# A helical minibinder for an IDEAL domain-containing protein

This site on an IDEAL domain-containing protein from Eubacteriales presents a mixed chemical problem. Strands bearing both greasy and polar side chains lead, by way of a proline-containing loop, to an acidic helix. A binder has to cover the nonpolar patches while accommodating the polar groups among them.

Target sequence: MNILDNAYGDTIEARLRYIGATDIKKIHGILYFIEFEIDDNLKVSYTYNINSKNKYYLQRIKPYPIPEGIFDKEYEIVSFIEKDIKKFMNAKKSNNFDLFLKITDELNTISFDIEELFLNYNIDKMDLDKLKFELDNILNLFERSKNRSPKIDILDK

Starting design, a 93-residue minibinder: MTPEDRRILNALYLIAEDVSMQEFTLSEYGEIGEIIVDLFVPDLSPADAASAAAEIKEVLAEMGAGPEPPTRADLREVARQLLDILKRYRERQ

Here is the predicted structure of the unmutated complex.
Amino acid sequence: MNILDNAYGDTIEARLRYIGATDIKKIHGILYFIEFEIDDNLKVSYTYNINSKNKYYLQRIKPYPIPEGIFDKEYEIVSFIEKDIKKFMNAKKSNNFDLFLKITDELNTISFDIEELFLNYNIDKMDLDKLKFELDNILNLFERSKNRSPKIDILDK
Amino acid sequence: MTPEDRRILNALYLIAEDVSMQEFTLSEYGEIGEIIVDLFVPDLSPADAASAAAEIKEVLAEMGAGPEPPTRADLREVARQLLDILKRYRERQ
């Protein structure tokens, strides 16, 4: 019998359904695949895993994959997901949401391509310097855009 | 490789990492395989979905049977194998 699974799994499952999870699949009581269907064109999904030290691992799988973190307590997972889902519900309303998703795809491609280029090709310093320069410009653009843009305060309403 | 395929590859890497942290039964690897198919190729016929899930099950079970935890390179290879399976079944449509 997996006592840890029963104590944590049943409680978190109820909480996730309360905040709108449309599908929850539990494997062996220590691995969850969780899905929120925001609308016909947007699903947000996660994996949630508990290790032998009672640390909670959360990863977002859709709409784009990212490790979210390691948490000490189960309620932190549910709170994090609730805030994340609210952000996506708001972001989906933007005319720029599809552009945002394309940007995430391009960033992912750059990450793969930089590793492939450096590890599998004999790239010269000039090309690496150009790549670094362009990436630095992108980072500066992020800072300028953040400084110019009003902050969204969804979670305080 | 398309941007979509790269996104799925990275997602499969994260899933493989999660799966590698635990010991699962063959039946549980099968359930995970069904979930992966539903996540990434949800439009397959029931027969094709079952066949794809069975292939994924074998890849995950082989990863889990190793005497040592998989390295990052091992996880990348698993993710590539899973993507290749999903792409083959997607192309049948």
């Amino acid at each position: 019998m997996n006592i840890l699974d029963n104590a944590y799994g049943d409680t978190i499952e109820a909480r996730l359904r309360y905040i709108g999870a449309t599908d929850i699949k539990k494997i062996h009581g220590i691995l969850y695949f969780i899905e929120f269907e925001i609308d016909d064109n947007l699903k947000v999904s996660y994996t949630y895993n508990i290790n032998s030290k009672n640390k909670y691992y959360l990863q977002r799988i859709k709409p784009y994959p990212i490790p979210e973190g390691i948490f000490d307590k189960e309620y932190e997972i549910v709170s994090f997901i609730e805030k994340d889902i609210k952000k996506f519900m708001n972001a989906k309303k933007s005319n720029n949401f599809d552009l945002f998703l394309k940007i995430t795809d391009e960033l992912n491609t750059i990450s793969f391509d930089i590793e492939e280029l450096f590890l599998n090709y004999n790239i010269d310093k000039m090309d690496l310097d150009k790549l670094k320069f362009e990436l630095d410009n992108i980072l500066n653009l992020f800072e300028r855009s953040k400084n110019r843009s009003p902050k969204i305060d969804i979670l305080d309403k | 490789m398309t941007p979509e395929d790269r996104r799925i590859l990275n997602a499969l890497y994260l899933i493989a990492e999660d799966v590698s942290m635990q010991e699962f039964t063959l039946s549980e690897y099968g359930e995970i395989g069904e979930i992966i198919v539903d996540l990434f190729v949800p439009d397959l016929s029931p027969a094709d979905a079952a066949s794809a899930a069975a292939e994924i099950k074998e890849v995950l079970a082989e990863m889990g049977a190793g005497p040592e935890p998989p390295t990052r390179a091992d996880l990348r290879e698993v993710a590539r194998q899973l993507l290749d399976i999903l792409k083959r079944y997607r192309e049948r449509q």

All structures here were modelled, and every effect on binding came from a computed assessment of the interface rather than an experiment. Each trial made one mutation in the binder and was compared with the baseline, the best design up to that point.

## Helix 1 at the target's loop and helix

Trial 1, A11P, underperformed severely in silico. The binder's A11, in helix 1, had rested against the target's P65, and the variant could not be placed on the target with confidence. Proline lacks the amide hydrogen a helix needs, so it probably distorted this part of the binding surface.

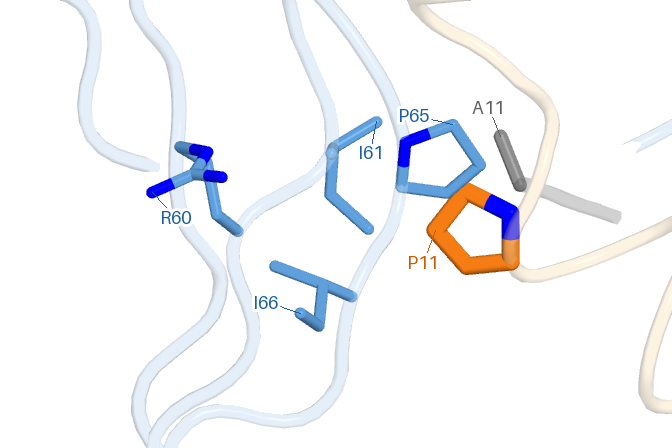
A11P laid onto the earlier design's pose near target R60, I61, P65 and I66, with the old side chain gray, the new one orange and target residues blue. These views use one predicted model apiece and draw its polar contacts as dashes; the text follows the consensus of the predictions, so the two can differ.

In trial 2, R6Y raised predicted affinity and became the baseline. Arginine at this helix 1 position had formed a salt bridge with target D113. Tyrosine gave that up, kept the contact with T109 and the backbone hydrogen bond to N108, and added packing against F112. Covering that target ring was apparently worth more than the ion pair.

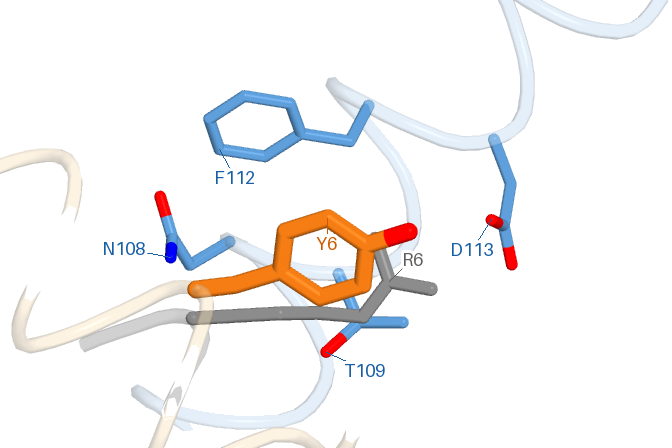
R6Y beside target N108, T109, F112 and D113.

## The two helices across the strands

Trial 3 tested F40K, and predicted affinity was far lower. The binder's F40, in helix 2, had lain against target I61, whereas the lysine variant yielded no reliable bound model. A charged side chain was presumably a poor substitute in this hydrophobic contact.

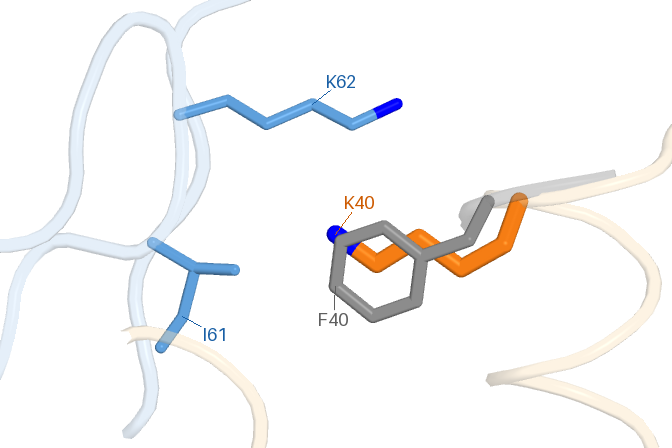
F40K laid onto the earlier design's pose, near target I61 and K62.

D18L, in trial 4, outperformed the baseline in silico and was carried forward alongside R6Y. The helix 1 aspartate had touched target L31 and hydrogen-bonded to T47 and Q59. Leucine instead nestled among T47, Y48, N49, Y57 and Q59, preserving the backbone hydrogen bond to N49. Nearby, binder E17 gained a hydrogen bond to target Q59 as binder L14 lost one, and binder M21 reached target N49 and N51. The site seemed to favor nonpolar packing over a partly buried carboxylate, which is costly to strip of water.

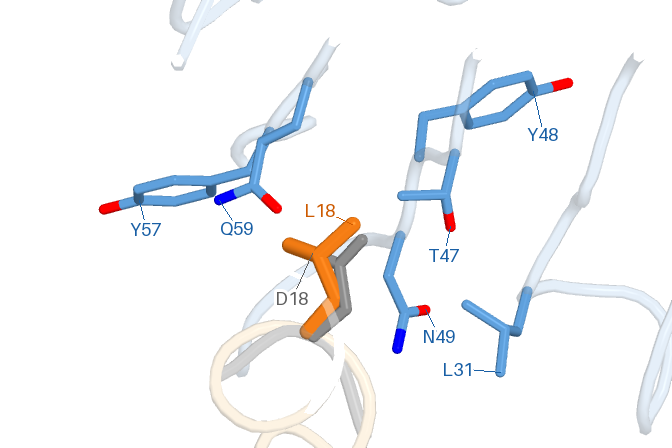
D18L among target L31, T47, Y48, N49, Y57 and Q59.

Predicted affinity fell with I35N in trial 5. Isoleucine in helix 2 had spanned the target's K25, I27 and F33, while asparagine no longer reached I27. A small polar amide was probably a poorer cover for this largely nonpolar patch.

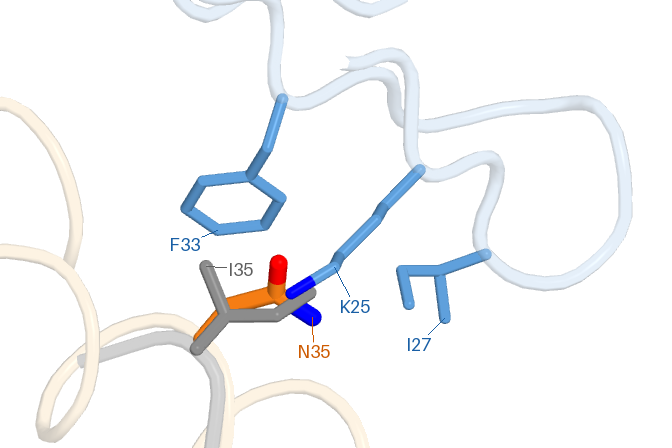
I35N facing target K25, I27 and F33.

Trial 6, L39V, underperformed by a wide margin in silico. Both residues made the same backbone hydrogen bond from helix 2 to target K62, so the local contacts did not explain the drop. Valine's low helix propensity may have contributed. Farther away, binder M21 lost touch with target N49 and N51, a change shared by many of the variants.

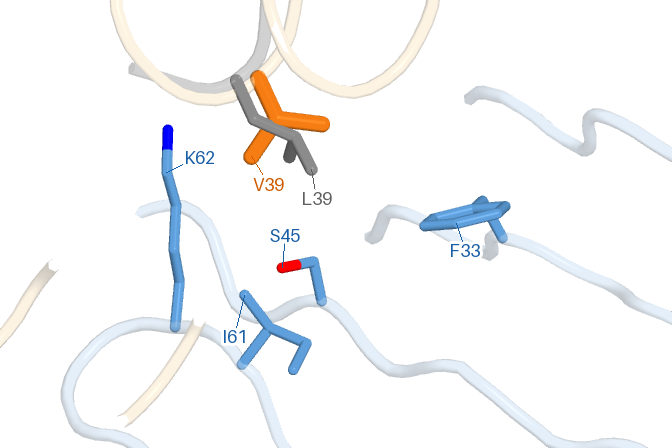
L39V near target F33, S45, I61 and K62.

## Charged contacts and the middle of helix 1

With R7L in trial 7, predicted affinity was much lower. The binder's R7, in helix 1, had lain along target Y64 and P65 and formed a salt bridge with D105. Leucine retained the loop contacts but lost D105, suggesting that hydrophobic packing alone was not enough here.

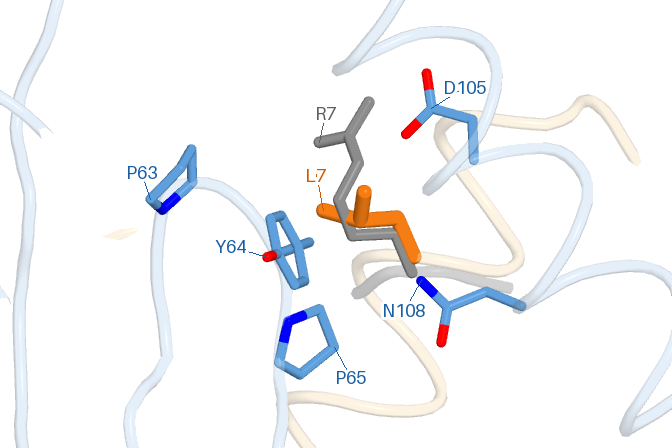
R7L with target P63, Y64, P65, D105 and N108.

L39E underperformed in silico in trial 8. Glutamate kept the backbone bond to target K62, leaned against that residue and added a hydrogen bond to S45. It also brought a negative charge close to the target's E35, and repulsion may have offset the new contacts.

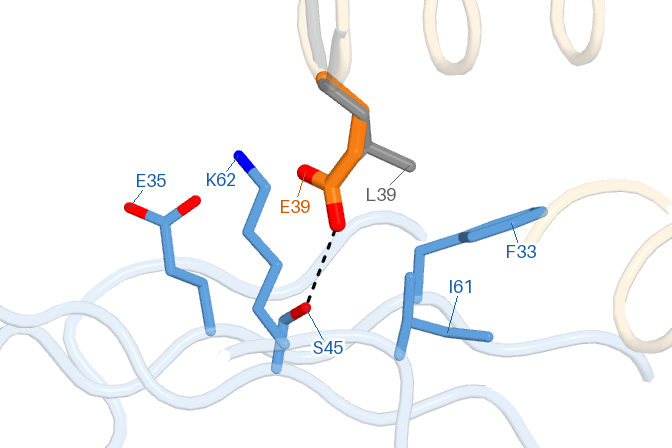
L39E with target F33, E35, S45, I61 and K62.

Trial 9 introduced L18F, which lowered predicted affinity. Phenylalanine kept leucine's partners and also reached target L31 and L58. However, binder E17 lost its hydrogen bond to target Q59, and binder M21 no longer met target N49 and N51. The larger ring may have filled the site at its neighbors' expense.

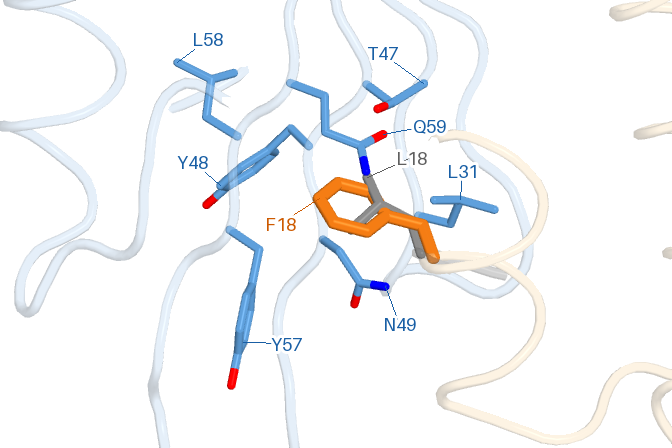
L18F among target L31, T47, Y48, N49, Y57, L58 and Q59.

A large drop in predicted affinity followed L14I in trial 10. Leucine, midway along helix 1, had fitted against target Q59, P65, I66 and P67. Isoleucine exchanged P67 for I61, and binder E17, L18 and M21 each lost some contact with the target's strands. Branching closer to the backbone may have altered how the helix was seated.

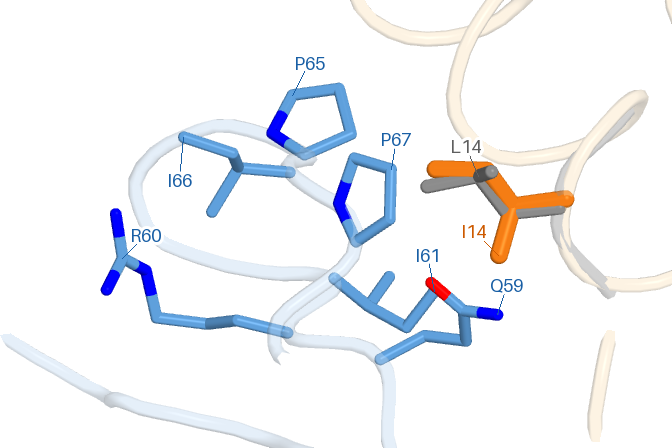
L14I beside target Q59, R60, I61, P65, I66 and P67.

R7E, in trial 11, strongly underperformed in silico. Glutamate still touched target Y64 and P65, but the salt bridge to D105 gave way to a close approach of like charges. Because neutral leucine had also fared badly, the missing salt bridge probably mattered in its own right.

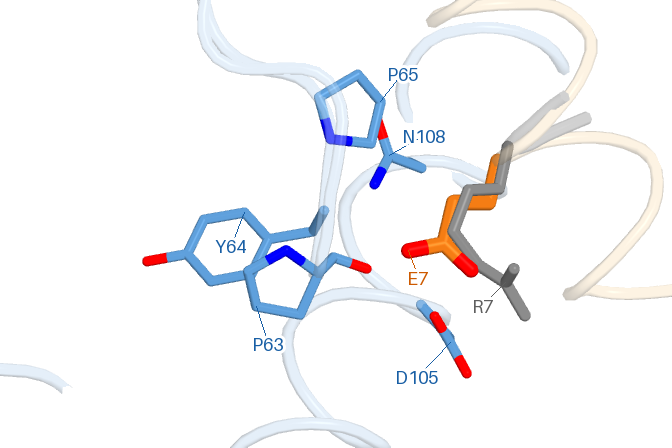
R7E with target P63, Y64, P65, D105 and N108.

In trial 12, predicted affinity was lower for L39Q. The backbone bond to target K62 persisted, while binder M21 and Q22 lost contacts with target N49. Glutamine is uncharged, so repulsion could not be the general explanation at position 39, and the contacts left leucine's advantage unclear.

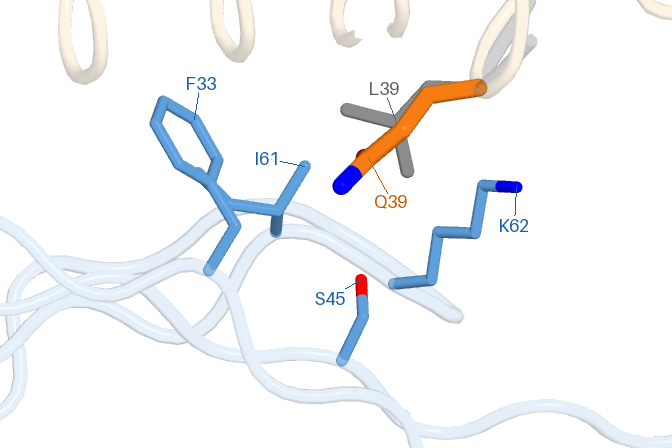
L39Q near target F33, S45, I61 and K62.

Trial 13, L14Y, gave far lower predicted affinity. Tyrosine touched the same target residues as leucine, namely Q59, P65, I66 and P67, so a change of partners was not the cause. Together with the isoleucine result, this suggested a site sensitive to both size and shape.

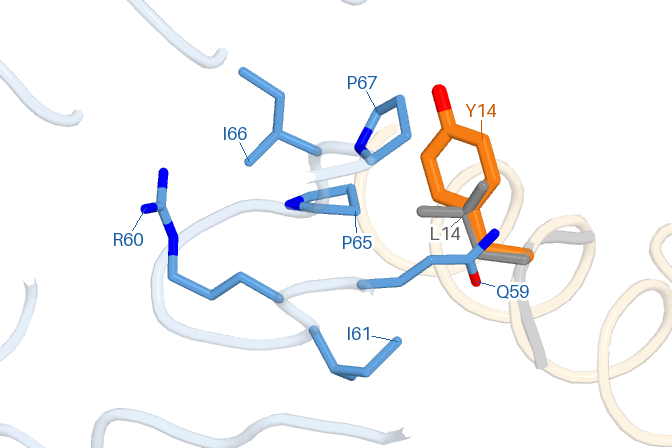
L14Y beside target Q59, R60, I61, P65, I66 and P67.

## The edges of the interface

M21F greatly outperformed the baseline in silico in trial 14 and was kept. Methionine, at the end of helix 1, had contacted target N49, N51 and Y57. Phenylalanine held those contacts and added I50. A rigid, flat ring probably covered this strand surface better than a flexible chain could.

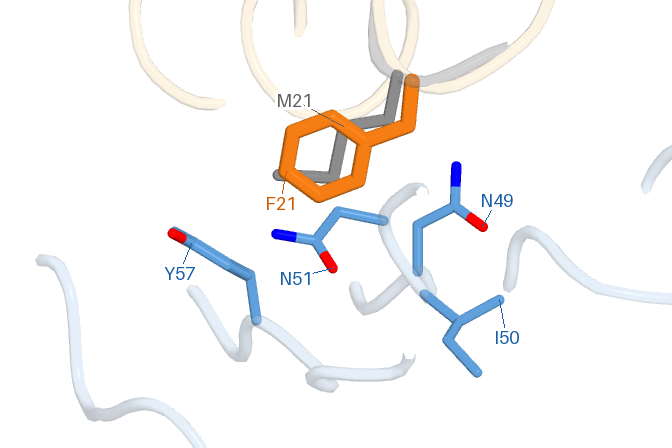
M21F against target N49, I50, N51 and Y57.

Trial 15, I35L, brought predicted affinity down. Leucine met target K25, I27 and F33 just as isoleucine had, and binder L39 even gained contact with F33. The contacts offered no clear reason, though the result implied that shape mattered here as well as hydrophobicity.

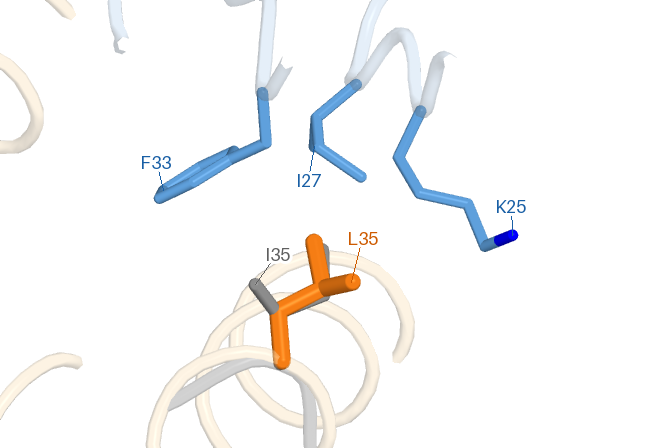
I35L facing target K25, I27 and F33.

Y6F left predicted affinity essentially unchanged in trial 16, and tyrosine stayed. In this baseline, binder Y6 also hydrogen-bonded to target D113. Phenylalanine lost that bond but kept the packing against T109 and F112 and the backbone bond to N108, indicating that the ring likely mattered more than the hydroxyl.

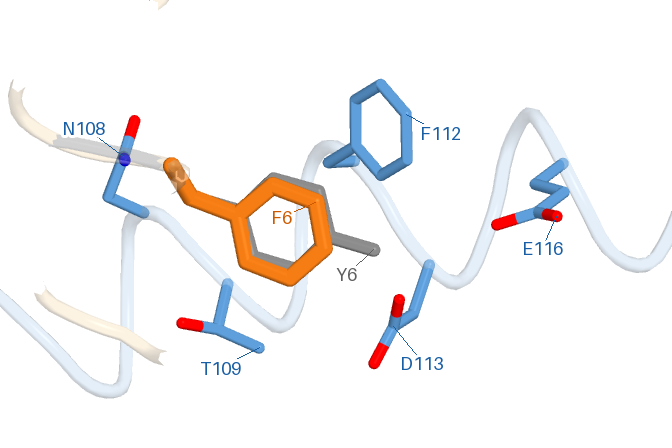
Y6F beside target N108, T109, F112, D113 and E116.

In trial 17, R7F underperformed heavily in silico. The ring touched target P63, Y64, P65 and N108 but lost D105. The start of helix 1 also rearranged its contacts: binder M1 and P3 gained some, while Y6 lost target N108 and T109, and L9 lost target F112. As with leucine and glutamate, the missing salt bridge was a plausible cause.

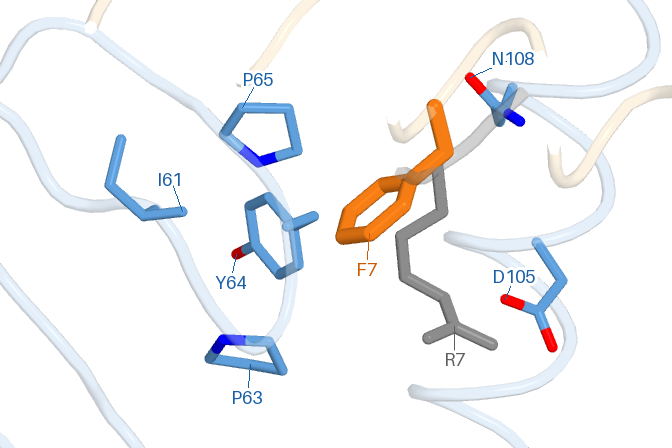
R7F with target I61, P63, Y64, P65, D105 and N108.

## The whole interface

The best design carried R6Y/D18L/M21F. Its predicted affinity was far higher than that of the start, and its interface was modelled with confidence.

Final sequence: MTPEDYRILNALYLIAELVSFQEFTLSEYGEIGEIIVDLFVPDLSPADAASAAAEIKEVLAEMGAGPEPPTRADLREVARQLLDILKRYRERQ

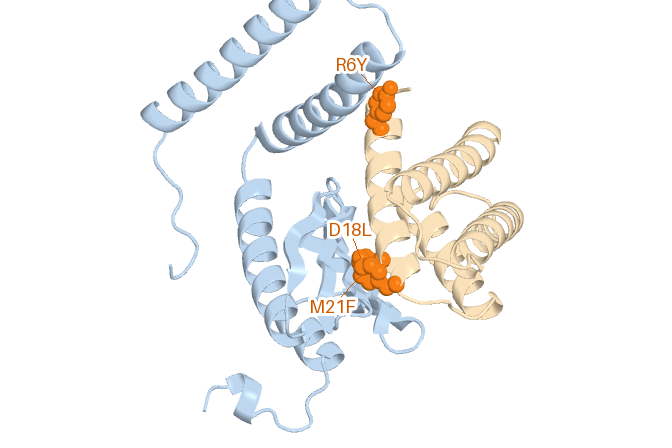
The final complex, with the target pale blue, the binder pale orange and the side chains that differ from the start as orange spheres.

The predictions favor a binder whose helix 1 runs from the target's helix, over the loop and onto the strands. They call for an aromatic ring at binder position 6 against target F112, and arginine at 7 paired with target D105. Farther along, they favor leucine at 14 beside the target's P65 to P67, leucine at 18 between target T47 and Q59, and phenylalanine at 21 over target N49 to N51 and Y57. In helix 2, they favor isoleucine at 35 against target I27 and F33, leucine at 39, and phenylalanine at 40 against target I61.

The same predictions argue against proline at binder position 11, losing the arginine at 7, aromatic bulk at 14 or 18, and the polar or charged residues tried at 35, 39 and 40. Even conservative swaps at 14, 35 and 39 lowered predicted affinity, so nonpolar side chains there should be matched by shape as well as by chemistry.